# A nanobody against a helical face of mitomycin resistance protein

This site on the mitomycin resistance protein from Burkholderiales poses a problem of mixed chemistry. Its helices display leucine, proline and tryptophan beside lysines and acids, so a binder must cover nonpolar surface without leaving buried charges unpaired. All the structures and binding effects here come from computation, and none has been measured.

Target sequence: MNSAVECEMVIKAPKAATAAECKTLEQLPNIGPSLAADLRLIGIREPRELRGKDAFVLYQKLCAATGQRQDPCVLDTFMAATDFMSGAAAAPWWKYTPQRKLLFGQLT

Starting nanobody: QVQLQESGGGLVQAGGSLRLSCAASGTIDDIEISGWYRQAPGKEREFVAAITDTGKLYYADSVKGRFTISRDNAKNTVYLQMNSLKPEDTAVYYCAVGVQKRGTKESDIYWGQGTQVTVSS

This is the structural model for those sequences.
């Protein structure tokens, strides 16, 4: 599975406007079918399970589960998704790239 | 482009306190996260604390409970309040900001020049 392609895909499925309205993984901003499957692979089956989760831990779990280093934009996407489920406004994943670089550029 | 000016470093006795400031200017609307790193002699630069544009806070385990990061949006300034200082906190402290170029997916990290903090026993 090519994680970089997943991050660049334009997702046309209906998206939830708020965490309260988000009932399926595919309704999460930035999350298409492939990333929804990845979340299920690491044990996240419903959007509410992302509330309070650490995006870096999710990223590490996915890397371990697939045996492959995932593209860094997957971490950006998980940061956006966990923030959204904790009440943040929907945002494109690339708004999180500076946060990821500052927070994890030294730790990864 | 963002310019950063740090202040507040100095010499303090163990157990003491200092407050570092980092004033940002330039294209400050592009800043998504602001934070502090530190580098002790002979060691690699290490993360200390960060605050996102939405107010989410991050701390290194070594400083949790002793250091507090905060932001004054009116002044475009980020602060690091350092309490209960230990000799092990001695380092050059660097302000850093993560920026996202408007209208692009390009991002970059800008660094200040650093301010020395020395904690004597």
């Amino acid at each position: 599975m090519n994680s970089a392609v997943e991050c660049e895909m334009v997702i046309k499925a209906p998206k939830a406007a708020t965490a309260a309205e988000c009932k399926t993984l595919e309704q999460l901003p930035n999350i298409g079918p492939s990333l929804a499957a990845d979340l299920r692979l690491i044990g996240i089956r419903e959007p509410r399970e992302l509330r309070g989760k650490d995006a870096f831990v999710l990223y590490q779990k996915l890397c371990a589960a697939t045996g492959q280093r995932q593209d860094p934009c997957v971490l950006d996407t998980f940061m956006a998704a966990t923030d959204f489920m904790s009440g943040a406004a929907a945002a494109p994943w690339w708004k999180y790239t500076p946060q990821r670089k500052l927070l994890f550029g030294q730790l990864t | 482009q963002v310019q950063l000016q740090e202040s507040g470093g100095g010499l303090v006795q163990a157990g003491g306190s200092l407050r570092l400031s980092c004033a940002a200017s330039g294209t400050i609307d592009d800043i998504e996260i602001s934070g502090w790193y530190r580098q002790a002699p002979g060691k690699e630069r290490e993360f200390v604390a960060a605050i996102t544009d939405t107010g989410k806070l991050y701390y290194a385990d070594s400083v949790k409970g002793r250091f507090t990061i905060s932001r004054d949006n009116a002044k475009n300034t980020v602060y690091l309040q350092m309490n209960s200082l230990k000799p092990e906190d001695t380092a050059v402290y660097y302000c850093a900001v993560g920026v996202q170029k408007r209208g692009t997916k390009e991002s970059d990290i800008y660094w200040g020049q650093g301010t020395q903090v020395t904690v004597s026993s």

Numbering is sequential along each chain and follows no antibody scheme. Target residues are always labelled as such, and all others belong to the binder.

In the starting model, Glu32 of the CDR1 loop pairs with target Lys95, and Lys56 of CDR2 with target Asp83. Ile33, Tyr37, Phe47 and Tyr58 gather around target Leu102 and Leu103. CDR3 runs past target Trp94, Pro98 and Lys101. Each design is compared with the incumbent, the best so far, and its edits are kept only if it improves on it.

## The leucine patch and the CDR3 edge

The first design has proline in place of Ala50 and aspartate in place of Thr104, a pair predicted to be strongly deleterious. Ala50 only grazes the target leucines, whereas proline rests against target Leu103, and Ile33 and Trp111 also gain packing. Position 104 still just brushes target Trp94. The contacts do not explain the loss, though proline may strain its strand.

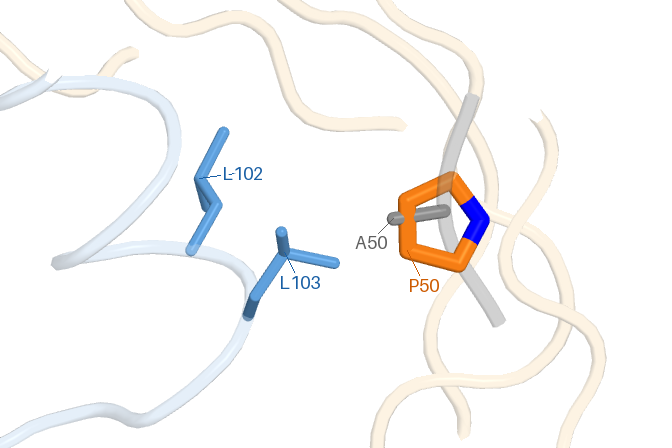
Proline (orange) in place of Ala50 (gray), with target Leu102 and Leu103 in blue. In every panel, a dashed line is a polar contact in that particular model; the text counts only contacts that most of the models share.

Arginine in place of Lys105, with valine in place of Ile109, is predicted to be beneficial. Arginine stays against target Trp94 but gives up lysine's salt bridge to target Glu8. Valine keeps the contacts with target Lys101 and Leu102, and Ala96 now reaches that leucine too. Arginine's flat guanidinium may suit the indole ring, or the smaller valine may allow a closer fit. This design becomes the incumbent.

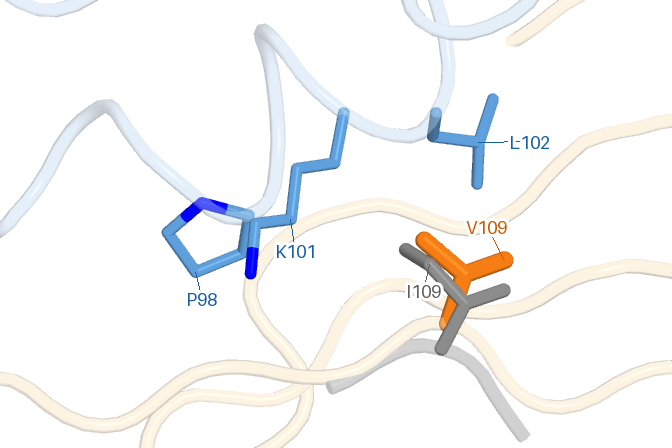
Valine in place of Ile109, beside target Pro98, Lys101 and Leu102.

The next design puts isoleucine in place of Ser34 and valine in place of Thr104, and is predicted to be harmful. The old residues lightly touch target Leu102 and Trp94 respectively, while neither new one holds a contact. Ser107 also loses a hydrogen bond to target Lys101. The added nonpolar surface apparently buys no packing and may disturb CDR3.

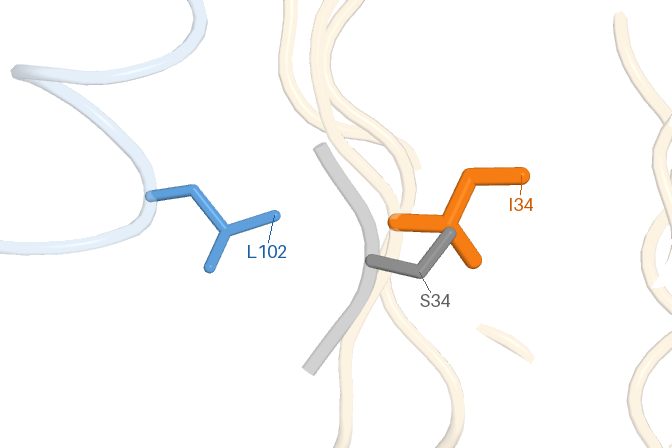
Isoleucine in place of Ser34, near target Leu102.

With tyrosine in place of Arg105 and histidine in place of Ser107, the predicted effect is severely deleterious. In the incumbent, Arg105 lies on target Trp94, while Ser107 fits against target Thr97 and Pro98 and hydrogen-bonds to target Lys101. The rings may crowd this stretch, but the variant has no reliable modelled placement, so its contacts are unknown.

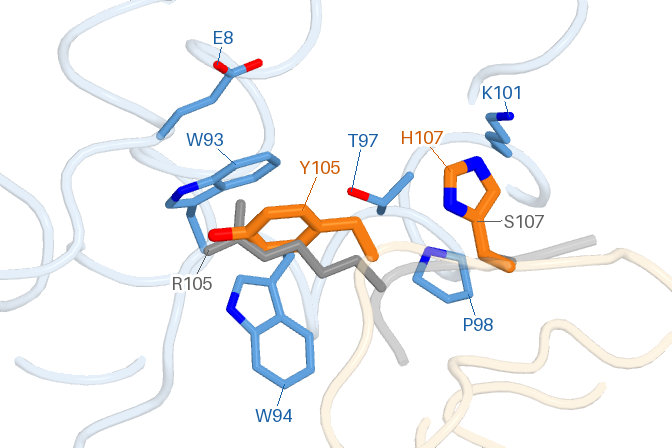
Histidine in place of Ser107 and tyrosine in place of Arg105, with target Trp94, Thr97, Pro98 and Lys101.

Serine in place of Tyr58 and glutamate in place of Val109 are together predicted to be very harmful. Serine scarcely reaches target Leu103, which the tyrosine covers. Glutamate still meets target Leu102 but loses valine's contact with target Lys101, and the Ser107 backbone lets go of that lysine too. An acid placed near a lysine does not guarantee a salt bridge.

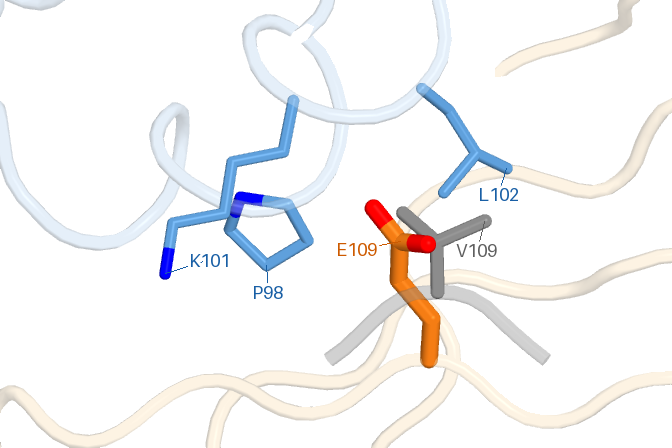
Glutamate in place of Val109, beside target Pro98, Lys101 and Leu102.

A design with leucine in place of Ile33 and arginine in place of Ala50 is predicted to be strongly deleterious. Ile33 normally nestles against target Gln99, Leu102 and Leu103, with Ala50 at the margin of those leucines. The variant cannot be placed with confidence. A long, charged side chain plausibly fits this greasy patch poorly, although leucine's different branching could also matter.

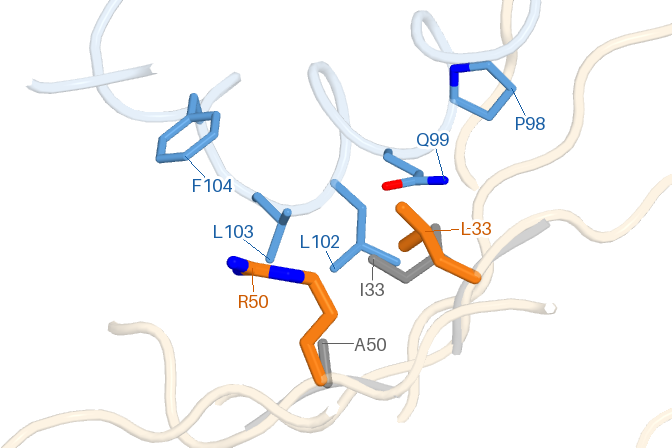
Leucine in place of Ile33 and arginine in place of Ala50, overlaid on the earlier pose near target Gln99, Leu102 and Leu103.

## Around target Trp94 and Lys95

Proline in place of Glu32, with arginine in place of Lys56, is predicted to be neutral. Proline keeps the packing against target Pro98 but cannot pair with target Lys95, while arginine preserves the salt bridge to target Asp83. Thr52 slips off target Gln99. Either the Glu32 salt bridge is dispensable or the new residues compensate for it. The incumbent stays.

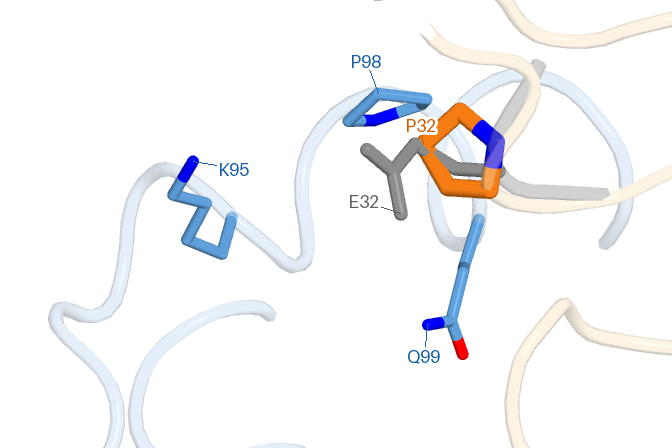
Proline in place of Glu32, with target Lys95, Pro98 and Gln99.

Combining leucine in place of Gly98 with tyrosine in place of Arg105 is predicted to be deleterious. Leucine presses on target Pro98, Gln99 and Leu102, where glycine makes little contact, and tyrosine leaves target Trp94 for target Pro92 and Lys95. The binder shifts: Tyr58 gains target Phe104, but Glu32, Ile33 and Thr52 each lose packing. The new contacts seem to come at the expense of established ones.

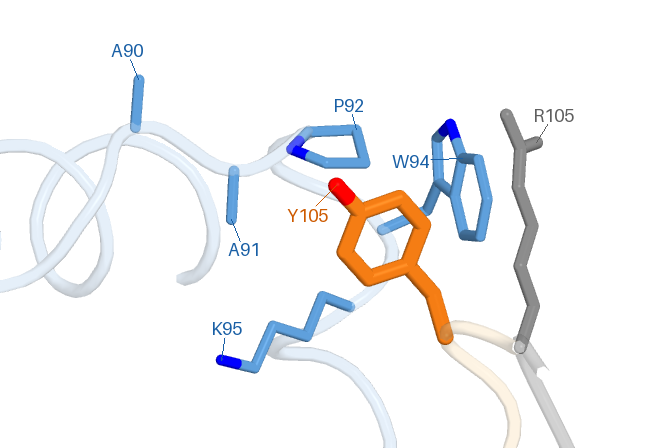
Tyrosine in place of Arg105 near target Pro92, Trp94 and Lys95, with the old binder overlaid on the new pose.

Lysine in place of Glu32, alongside alanine in place of Asp108, is predicted to be very harmful. Lysine still touches target Pro98, but the salt bridge to target Lys95 is gone, and Ala96 loses target Leu102. Since the proline design tolerates losing that bridge, repulsion between lysines is a likelier cause. Position 108 has no lasting target contact in either form, though aspartate might support the loop.

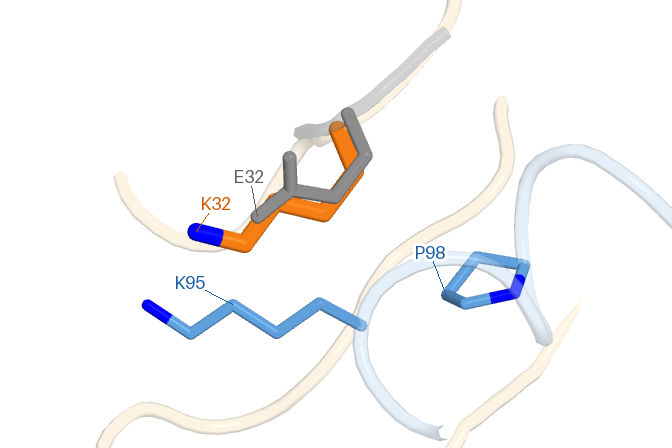
Lysine in place of Glu32, beside target Lys95 and Pro98.

For serine in place of Arg105 and asparagine in place of Ser107, the prediction is strongly deleterious. Position 105 leaves target Trp94 and only skims target Lys101, and asparagine retains none of Ser107's packing or hydrogen bonds. Val109 also loses target Leu102. Asp108 gains a salt bridge to target Lys101, apparently a poor exchange for the original arrangement.

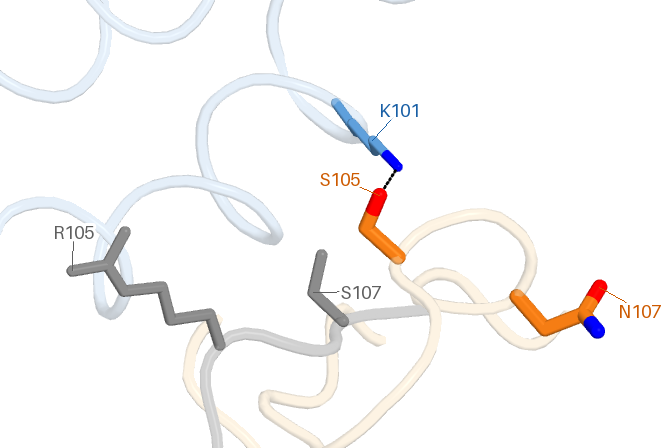
Asparagine in place of Ser107 and serine in place of Arg105 near target Lys101, with the old binder overlaid on the new pose.

Another design carries lysine in place of Tyr58 and glutamine in place of Arg105, and is predicted to be severely harmful. The positions still meet target Leu103 and Trp94 respectively, so the contacts alone offer no explanation. Their quality may differ: lysine brings a charge to a leucine, while glutamine removes one that can attract an aromatic ring.

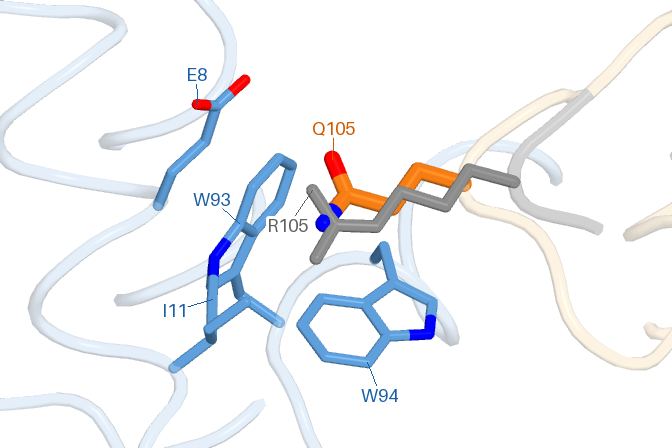
Glutamine in place of Arg105, with target Glu8, Ile11, Trp93 and Trp94.

## Target Pro98 and its surroundings

Phenylalanine in place of Val99, with glycine in place of Ser107, is predicted to be harmful. Despite its size, phenylalanine only brushes target Pro98, as valine does. Glycine keeps the backbone hydrogen bond to target Lys101 but loses the side-chain bond and the packing against target Thr97 and Pro98. This suggests that serine's small side chain does useful work.

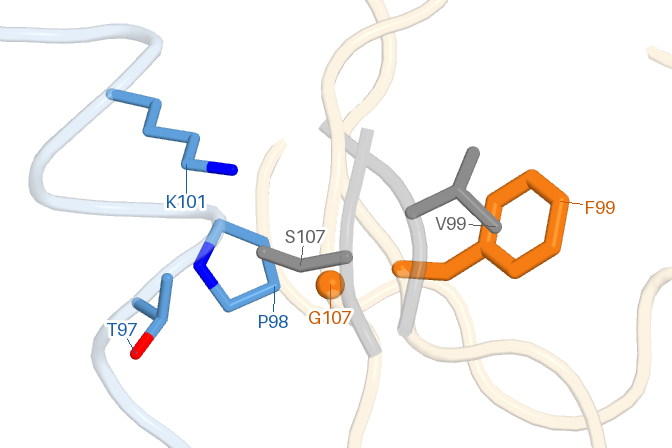
Glycine in place of Ser107 and phenylalanine in place of Val99, beside target Thr97, Pro98 and Lys101.

The pairing of phenylalanine in place of Gln100 and histidine in place of Ser107 is predicted to be strongly deleterious. Gln100 lies against target Trp94 and Pro98, and phenylalanine keeps only the tryptophan. Histidine still meets target Thr97 and Pro98, but neither its side chain nor its backbone bonds to target Lys101. Packing alone seems unable to replace that polar anchor.

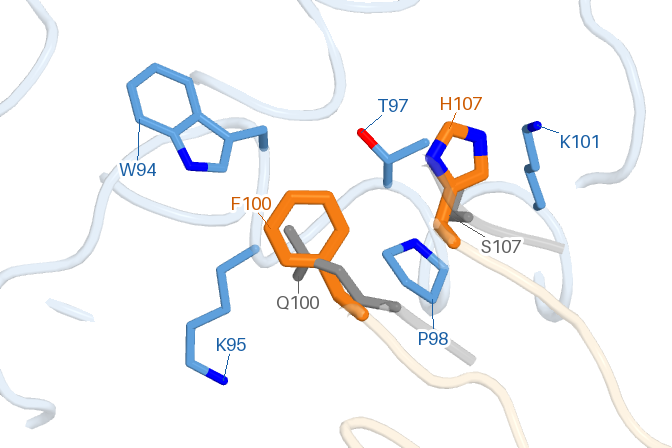
Histidine in place of Ser107 and phenylalanine in place of Gln100, with target Trp94, Thr97, Pro98 and Lys101.

Valine in place of Ile33 and tyrosine in place of Gly35 are jointly predicted to be very harmful. Valine shortens a side chain that touches both target leucines, and tyrosine adds a ring where glycine just reaches target Leu102. No dependable arrangement emerges for this complex, so lost packing and crowding both remain conjectures.

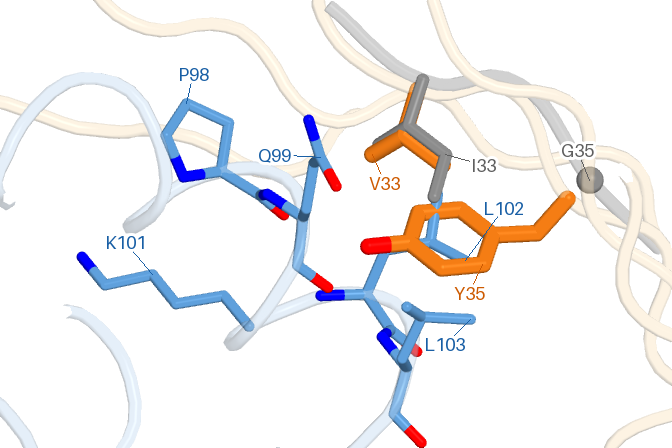
Valine in place of Ile33 and tyrosine in place of Gly35, overlaid on the earlier pose near target Gln99, Leu102 and Leu103.

With threonine in place of Val99 and leucine in place of Gln100, the predicted effect is helpful. Threonine grazes target Pro98 as valine does. Leucine only skims target Trp94, Lys95 and Pro98, a looser fit than glutamine's, and Val109 loses target Leu102. The contacts do not account for the gain, which may lie in the loop's own conformation. Both edits pass into the new incumbent.

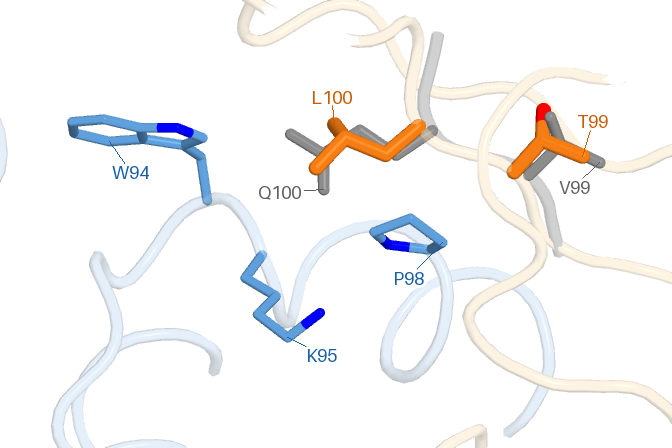
Leucine in place of Gln100 and threonine in place of Val99, near target Trp94, Lys95 and Pro98.

Arginine in place of Thr52, with threonine in place of Arg105, is predicted to be strongly deleterious. Arg52 keeps the contact with target Gln99 and pairs with target Asp83, but Lys56 loses that same partner, so the salt bridge merely changes hands. Thr105 still touches target Trp94, though without the positive charge that may strengthen this contact.

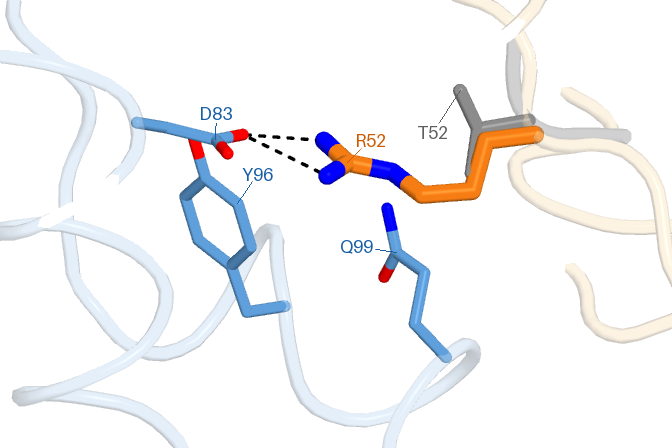
Arginine in place of Thr52, with target Asp83, Tyr96 and Gln99.

A design with aspartate in place of Glu32 and isoleucine in place of Leu100 is predicted to be harmful. The shorter acid stays on target Pro98 but trades the salt bridge with target Lys95 for a hydrogen bond to target Gln99. Isoleucine sits closer than leucine to target Trp94 and Pro98. Given the neutral Pro32 design, the missing bridge is an incomplete explanation, and isoleucine's branching near the backbone may also constrain the loop.

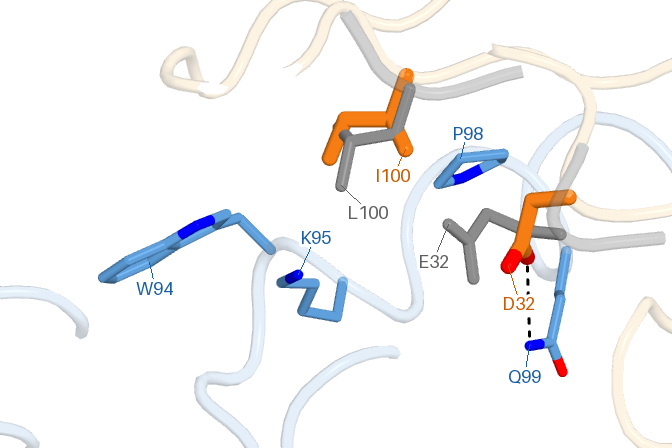
Aspartate in place of Glu32 and isoleucine in place of Leu100, with target Trp94, Lys95, Pro98 and Gln99.

## The whole interface

The best design has threonine in place of Val99, leucine in place of Gln100, arginine in place of Lys105 and valine in place of Ile109. Together these edits are predicted to be strongly beneficial relative to the start, and the interface is modelled with confidence.

Final nanobody: QVQLQESGGGLVQAGGSLRLSCAASGTIDDIEISGWYRQAPGKEREFVAAITDTGKLYYADSVKGRFTISRDNAKNTVYLQMNSLKPEDTAVYYCAVGTLKRGTRESDVYWGQGTQVTVSS

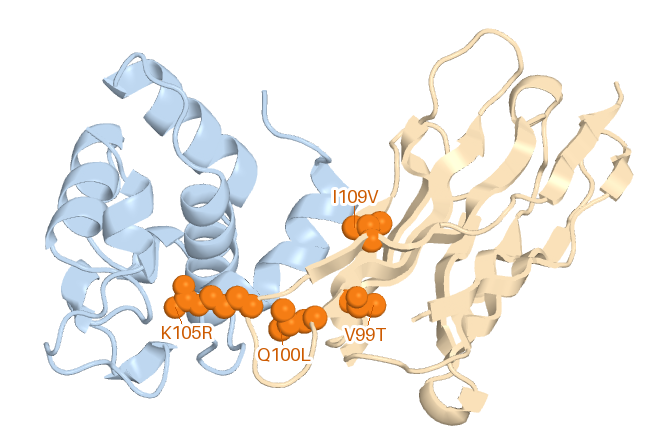
The final complex, with the target pale blue, the binder pale orange and the side chains that differ from the start as orange spheres.

Because the edits come in pairs, each positional preference is an inference. The predictions favor a nonpolar cover for target Leu102 and Leu103, supplied by Ile33, Phe47, Tyr58 and Ala96, with Tyr37 hydrogen-bonding to the backbone of target Leu102. In CDR3 they favor a cation at 105 against target Trp94, a small hydroxyl side chain at 107 for target Lys101, and a compact aliphatic residue at 109. Thr99 and Leu100 are favored as a pair despite their light contact.

At the rim, the favored design sets Glu32 and Asp53 against target Lys95 and a basic residue at 56 against target Asp83, although proline at 32 is tolerated alongside Arg56. The predictions disfavor a positive charge at 32, an acid at 109, added bulk at 34, 35, 50 or 98, and loss of the ring at 58. They also disfavor every tested design that removes the charge at 105 or replaces Ser107.